Biochemist: The target is mitochondrial acyl carrier protein from Saccharomyces cerevisiae: SANLSKDQVSQRVIDVIKAFDKNSPNIANKQISSDTQFHKDLGLDSLDTVELLVAIEEEFDIEIPDKVADELRSVGETVDYIASNPDAN

The starting nanobody is: QLQLQESGPGLVKPSETLSLTCTVSGGSVSSSRYIWSWIRQPPGKGLEWIGHIDHSGSTNYNPSLKNRVTISVDTSKNQFSLKLSSVTAADTAVYYCARSVLYSGRILSRGQGTLVTVSS

Co-folded model of the target and the binder:
Amino acid sequence: SANLSKDQVSQRVIDVIKAFDKNSPNIANKQISSDTQFHKDLGLDSLDTVELLVAIEEEFDIEIPDKVADELRSVGETVDYIASNPDAN
Amino acid sequence: QLQLQESGPGLVKPSETLSLTCTVSGGSVSSSRYIWSWIRQPPGKGLEWIGHIDHSGSTNYNPSLKNRVTISVDTSKNQFSLKLSSVTAADTAVYYCARSVLYSGRILSRGQGTLVTVSS
Repeated sequence: SANLSKDQVSQRVIDVIKAFDKNSPNIANKQISSDTQFHKDLGLDSLDTVELLVAIEEEFDIEIPDKVADELRSVGETVDYIASNPDAN
Repeated sequence: QLQLQESGPGLVKPSETLSLTCTVSGGSVSSSRYIWSWIRQPPGKGLEWIGHIDHSGSTNYNPSLKNRVTISVDTSKNQFSLKLSSVTAADTAVYYCARSVLYSGRILSRGQGTLVTVSS
């Protein structure tokens, strides 16, 4: 199918986060879940979040509109948006 | 998929203005997470950053070129442009447009480049 499964999207998002956070202790990487929040749980500031969203856009070959990007606070929200996006690869 | 394509004259006379346009597809010049850059490579030399523009129209230019450089964005055509005034033979180079990360400036994608020769 042209649409990506939610499981495929989730794994790829997690892999991007793990690669992005390579300069931090990686113990929490194995415990990333849909509830994981970028700021509260991963300690990402606003600059980090922009860089992470850029990495996600590169991974899936999409552009996330600014209004959507401003509302993506968790892994699960991000996965849901990407899985529902017909342009994601 | 993001694509960047440079267009413009390949030959410019000395003292005139070099004018190039970058057409962006698969992405938007109005995205707040990216900046849009011009880079050049003179023959046999390294890459030289010319400048960039962000979604708000804010520009930053190479100090050695700043008095001669204008970078602009046209959101309706999804394009950004370079004007370099008062050119000389030293401005002969391959010119590239690029998308870069807003805060780090790291080049994510660039076009194939276009040779501009300054010659009488």

All structures and outcomes here are computed predictions, untested by experiment.

Numbering each chain sequentially, what do the binder's CDR1 edits S31R, Y34R and W36N do?

Structural biologist: Together they are expected to help greatly, and this becomes the working design. S31 only grazes the target, whereas R31 forms a salt bridge with target D61 and hydrogen-bonds to its backbone. Y34 hydrogen-bonds to target E57; R34 pairs with both E57 and E58 and reaches the I62 backbone. Neither residue at binder position 36 makes steady contact. Positive charge probably suits this acidic surface, but the pose also shifts, and no single edit can take the credit.

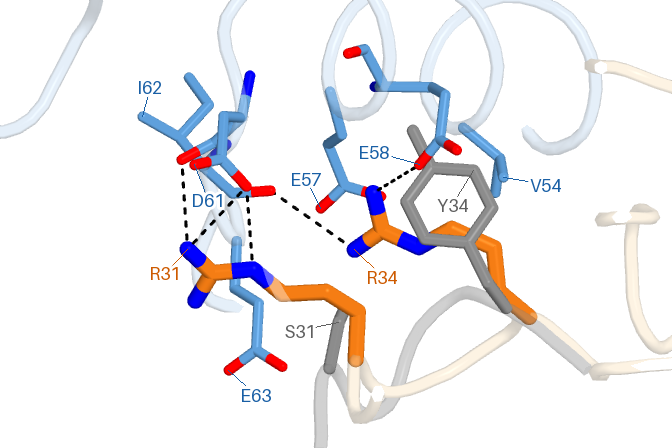
Y34R and S31R near target E57, E58 and D61, with the old binder overlaid on the new pose, old side chains gray, new ones orange and target residues blue. Throughout, dashed lines are the polar contacts of just the one model drawn; the description keeps to bonds found in a majority of the models.

Biochemist: What about S32P, also in CDR1?

Structural biologist: The predicted effect is strongly negative. Serine hydrogen-bonds to target E63 through both backbone and side chain. Proline, lacking an amide hydrogen and a hydroxyl, merely rests against it, and neighbouring R31 loses its bond to the target backbone.

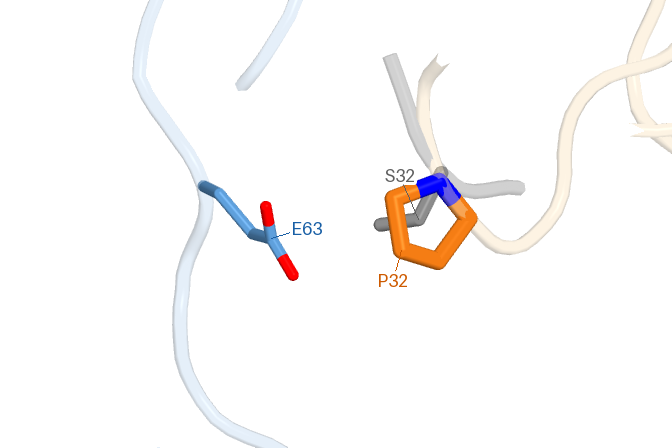
S32P beside target E63.

Biochemist: And R34L with R106W in CDR3?

Structural biologist: That is expected to hurt badly. Neither replacement can form the salt bridges that R34 makes with target E57 and E58, or R106 with target E51. Lost charge is a plausible cause, though this candidate cannot be placed reliably on the target.

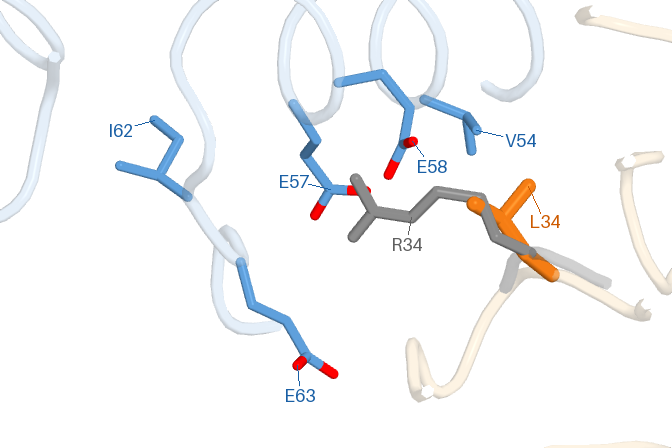
R34L near target V54, E57 and E58.

Biochemist: How do R31K and L108D fare?

Structural biologist: Their predicted effect is very negative, and the pose is uncertain. Lysine keeps the charge that faces target D61, but aspartate puts an acid where L108 lies against target A55 and E58. Repulsion is possible, although this pair cannot separate the edits.

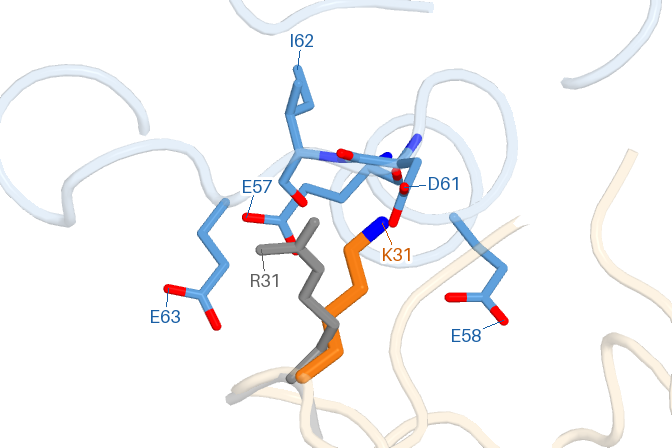
R31K overlaid on the earlier pose, near target D61 and E63.

Biochemist: Suppose the edits are R31Y and R33I?

Structural biologist: They are expected to hurt severely. R33 bridges target E57 and D66 and hydrogen-bonds to the I64 backbone, while R31 pairs with target D61. No dependable pose emerges, perhaps because both charges are gone.

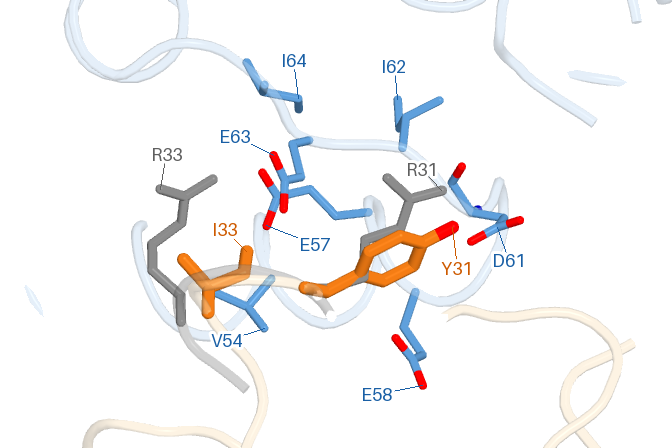
R31Y and R33I overlaid on the earlier pose, near target E57, D61 and I64.

Biochemist: What if R31S and R34Y restore two starting residues?

Structural biologist: The predicted effect is negative. S31 only skims the target, and Y34 offers target E57 a hydrogen bond in place of arginine's two salt bridges. The pose shifts, parting binder R99 from target E58. Since N36 stays, this supports a contribution from the arginine pair itself.

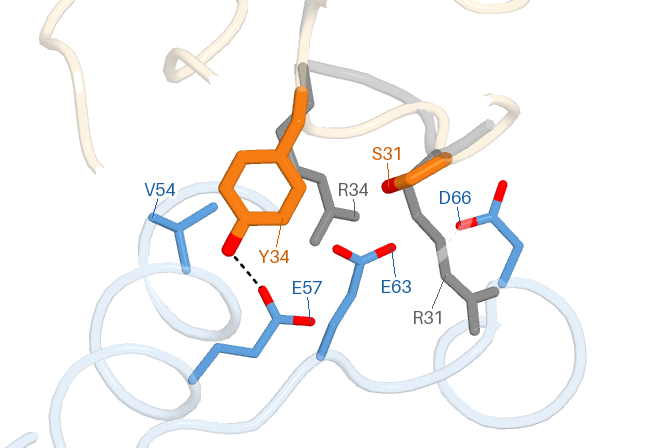
R34Y and R31S near target V54, E57, E63 and D66, with the old binder overlaid on the new pose.

Biochemist: How about R34H with L108T?

Structural biologist: This candidate is expected to hurt. Histidine, shorter and mostly neutral, hydrogen-bonds to target E58 but loses both salt bridges. Threonine scarcely reaches that glutamate and gives up leucine's contact with target A55. Either loss could matter.

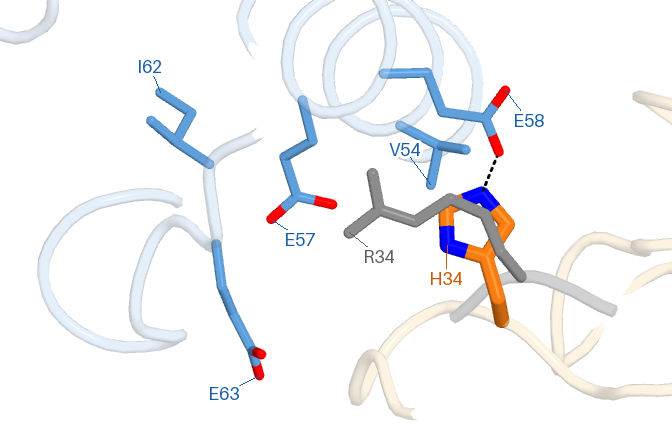
R34H near target E57 and E58.

Biochemist: What follows from R33P and R106E?

Structural biologist: A large negative effect is predicted, with no trustworthy pose. Proline removes the salt bridges to target E57 and D66, while glutamate reverses the charge facing target E51, probably turning attraction into repulsion.

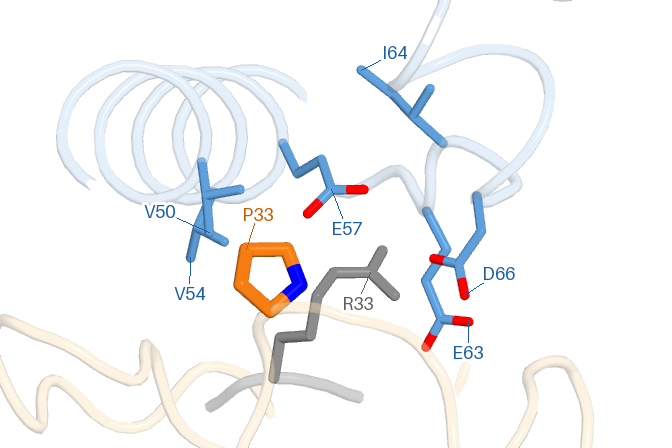
R33P near target E57, I64 and D66.

Biochemist: And S104Y together with R106W?

Structural biologist: These are expected to hurt a great deal. S104 hydrogen-bonds to target E51, and R106 pairs with that same acid while touching target F20. Two bulky rings may fit poorly there, but their placement is too uncertain to tell.

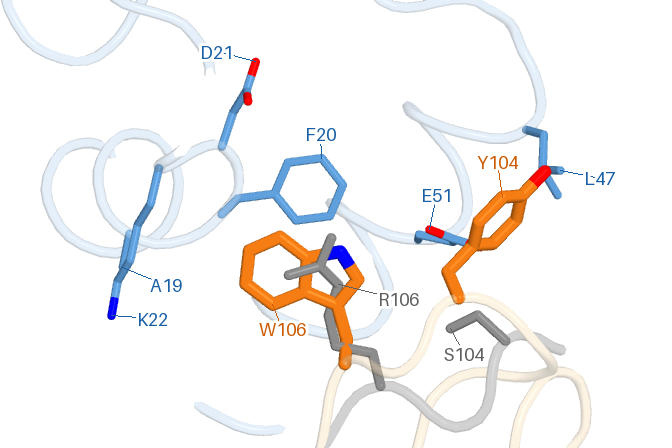
R106W and S104Y near target F20, L47 and E51.

Biochemist: What do G27H and R33K do?

Structural biologist: The predicted effect is sharply negative. H27 gains a hydrogen bond to target D61, which glycine hardly reaches. K33 keeps the salt bridge to target D66 but loses E57 and the I64 backbone, and binder R31, S32 and R99 each lose a polar contact. Arginine's branched tip may be needed to hold several partners at once, though G27H could share the blame.

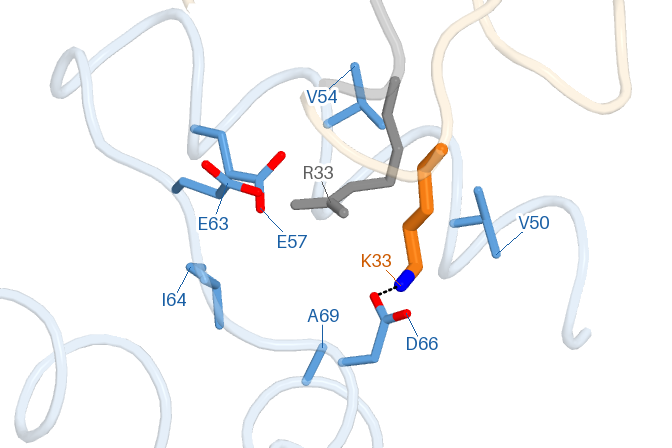
R33K near target V54, E57, I64 and D66.

Biochemist: What about S100G and S104T in CDR3?

Structural biologist: They are expected to help, and both enter the working design. Threonine keeps serine's hydrogen bond to target E51 and, with its extra methyl group, adds packing against L47 and E51. Binder position 100 has no steady contact before or after. The packing may explain the gain, but glycine could also alter the loop.

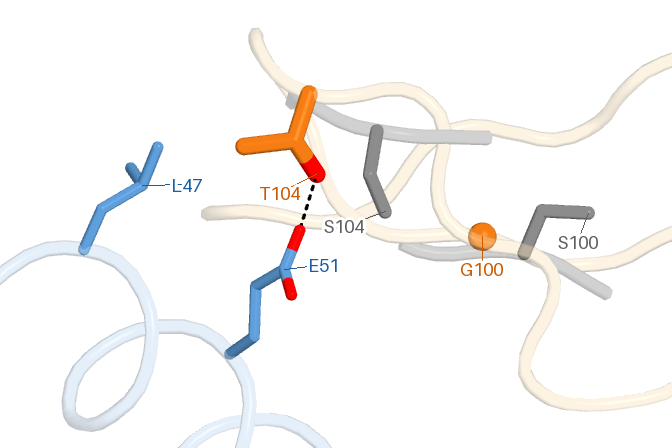
S104T and S100G with target L47 and E51.

Biochemist: How does R31K fare alone?

Structural biologist: The predicted effect is neutral, so the working design keeps arginine. Lysine makes the same contacts with target D61 and E63, suggesting that either positive side chain serves. That points to L108D as the likelier problem in the earlier pairing.

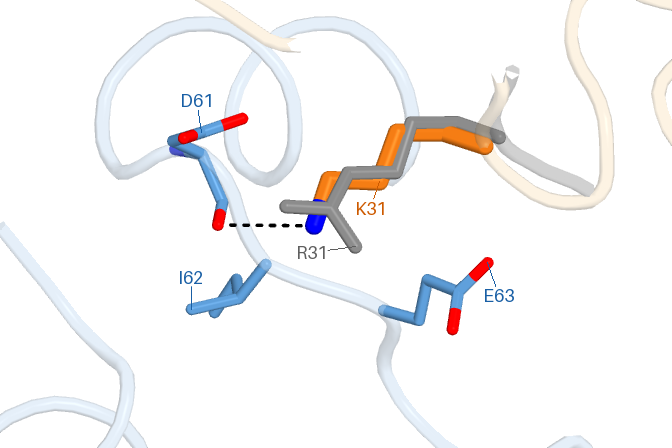
R31K beside target D61, I62 and E63.

Biochemist: And R31S, R34Y and N36W together?

Structural biologist: Restoring all three is expected to hurt greatly. The salt bridges from binder positions 31 and 34 vanish and the pose shifts. The setback exceeds that of restoring just two, hinting that N36 matters, although CDR3 now differs too. Contacts do not explain such a role, since neither N36 nor W36 steadily touches the target.

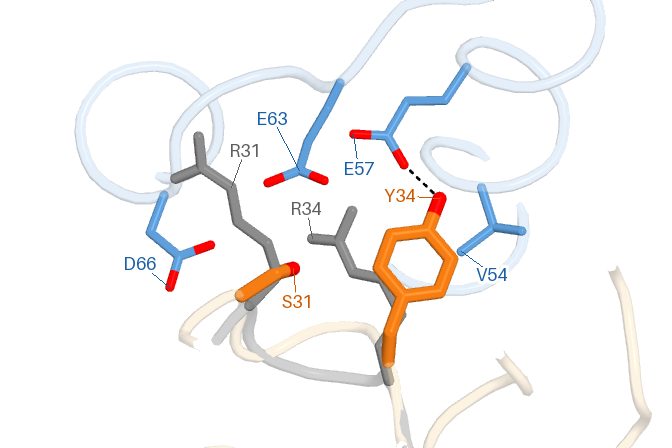
R34Y and R31S near target V54, E57, E63 and D66, with the old binder superimposed on the new pose.

Biochemist: What happens with R33Y and R34Q?

Structural biologist: The predicted effect is heavily negative, and the pose is unresolved. Both replacements can hydrogen-bond, but neither carries the charge that the arginines present to target E57, E58 and D66. Polarity alone seems insufficient.

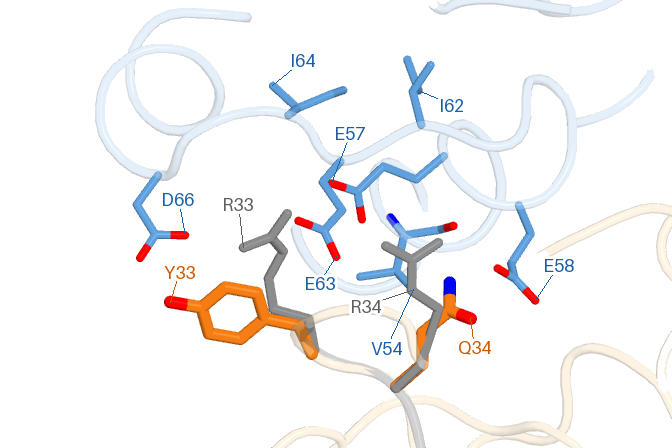
R34Q and R33Y overlaid on the earlier pose, near target E57, E58 and D66.

Biochemist: What does Y103V do?

Structural biologist: It is expected to help, and joins the working design. The CDR3 tyrosine has no steady contact at this stage, whereas valine settles against target L47. A compact hydrophobic side chain apparently fits better, even though binder L108 loses touch with target E58.

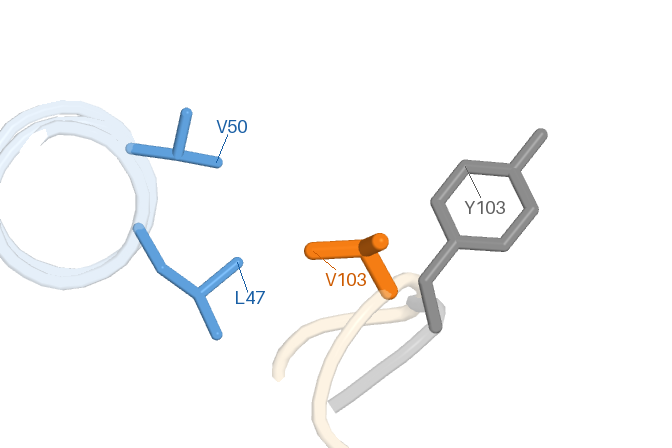
Y103V near target L47 and V50.

Biochemist: How about G27H with T104L?

Structural biologist: A strongly negative effect is predicted, without a reliable pose. Leucine cannot keep threonine's hydrogen bond to target E51, and histidine adds bulk near target D61. Both candidates containing G27H fare badly, but neither isolates it.

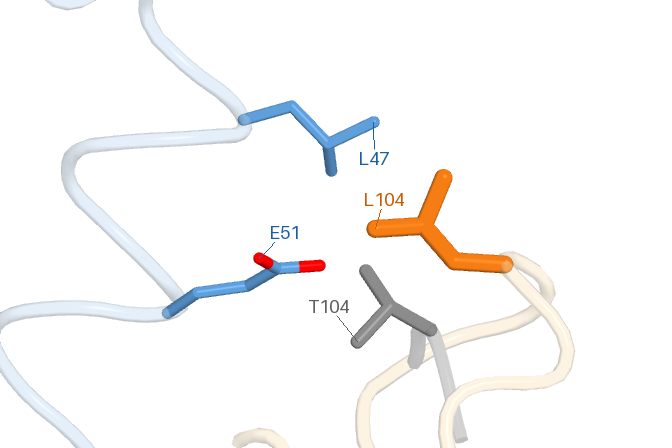
T104L near target L47 and E51.

Biochemist: And R34L, R99A and R106Q?

Structural biologist: They are expected to hurt severely. The three arginines supply salt bridges to target E51, E57 and E58. Removing so much complementary charge may be why no credible pose appears.

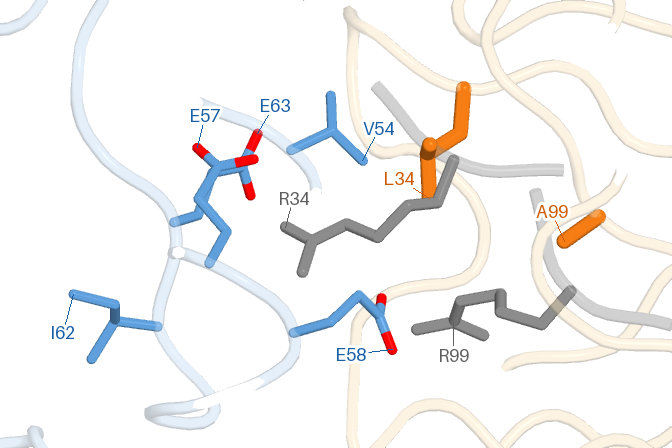
R34L and R99A near target V54, E57 and E58.

Biochemist: What about S30R, R106N and L108W?

Structural biologist: The predicted effect is large and negative. R30, like serine, only brushes target E63. N106 trades the salt bridge with target E51 for a hydrogen bond and loses F20. W108 extends leucine's contacts to target E51 and E58, yet binder R31 and R34 lose their bonds to the target backbone. The added contact apparently cannot offset those losses.

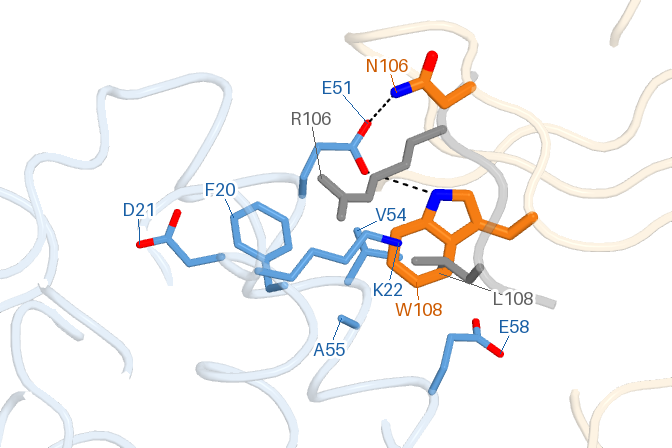
L108W and R106N near target F20, E51, V54, A55 and E58.

Biochemist: Which design comes out best overall?

Structural biologist: The one carrying S31R, Y34R, W36N, S100G, Y103V and S104T. Together these edits are expected to help greatly relative to the start, and the interface is confidently modelled.

Its sequence is: QLQLQESGPGLVKPSETLSLTCTVSGGSVSRSRRINSWIRQPPGKGLEWIGHIDHSGSTNYNPSLKNRVTISVDTSKNQFSLKLSSVTAADTAVYYCARGVLVTGRILSRGQGTLVTVSS

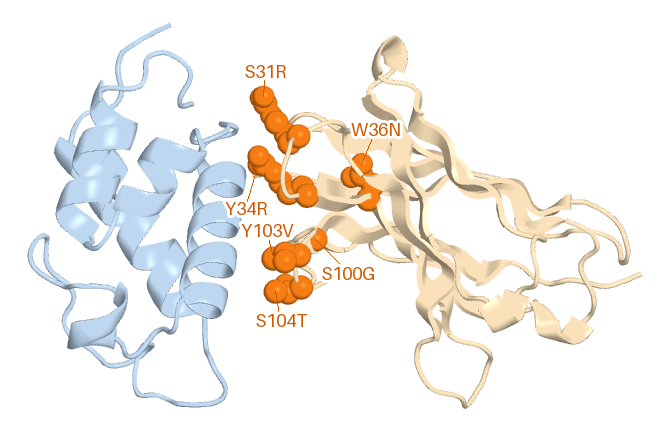
The whole final complex, with the target pale blue, the binder pale orange and side chains that differ from the start as orange spheres.

Biochemist: So what does this target want from a binder?

Structural biologist: The predictions favor positive side chains placed to reach particular acids. In CDR1, that means arginine or lysine at 31 for target D61, and arginines at 33 and 34 for target E57, E58, D66 and the nearby backbone, with serine at 32 bonding to target E63. In CDR3, R99 meets target E58 and R106 meets target E51.

Around these, they favor modest packing groups: valine at 103 and threonine at 104 against target L47, with the hydroxyl kept for E51, and binder V101 and L108 against target V54. Binder N36 and G100 are retained, though their roles are uncertain.

They disfavor proline at 32, and candidates that strip the interface arginines, add acids facing the target's glutamates, or put large rings at 104, 106 or 108, though the evidence against those substitutions comes from combined edits.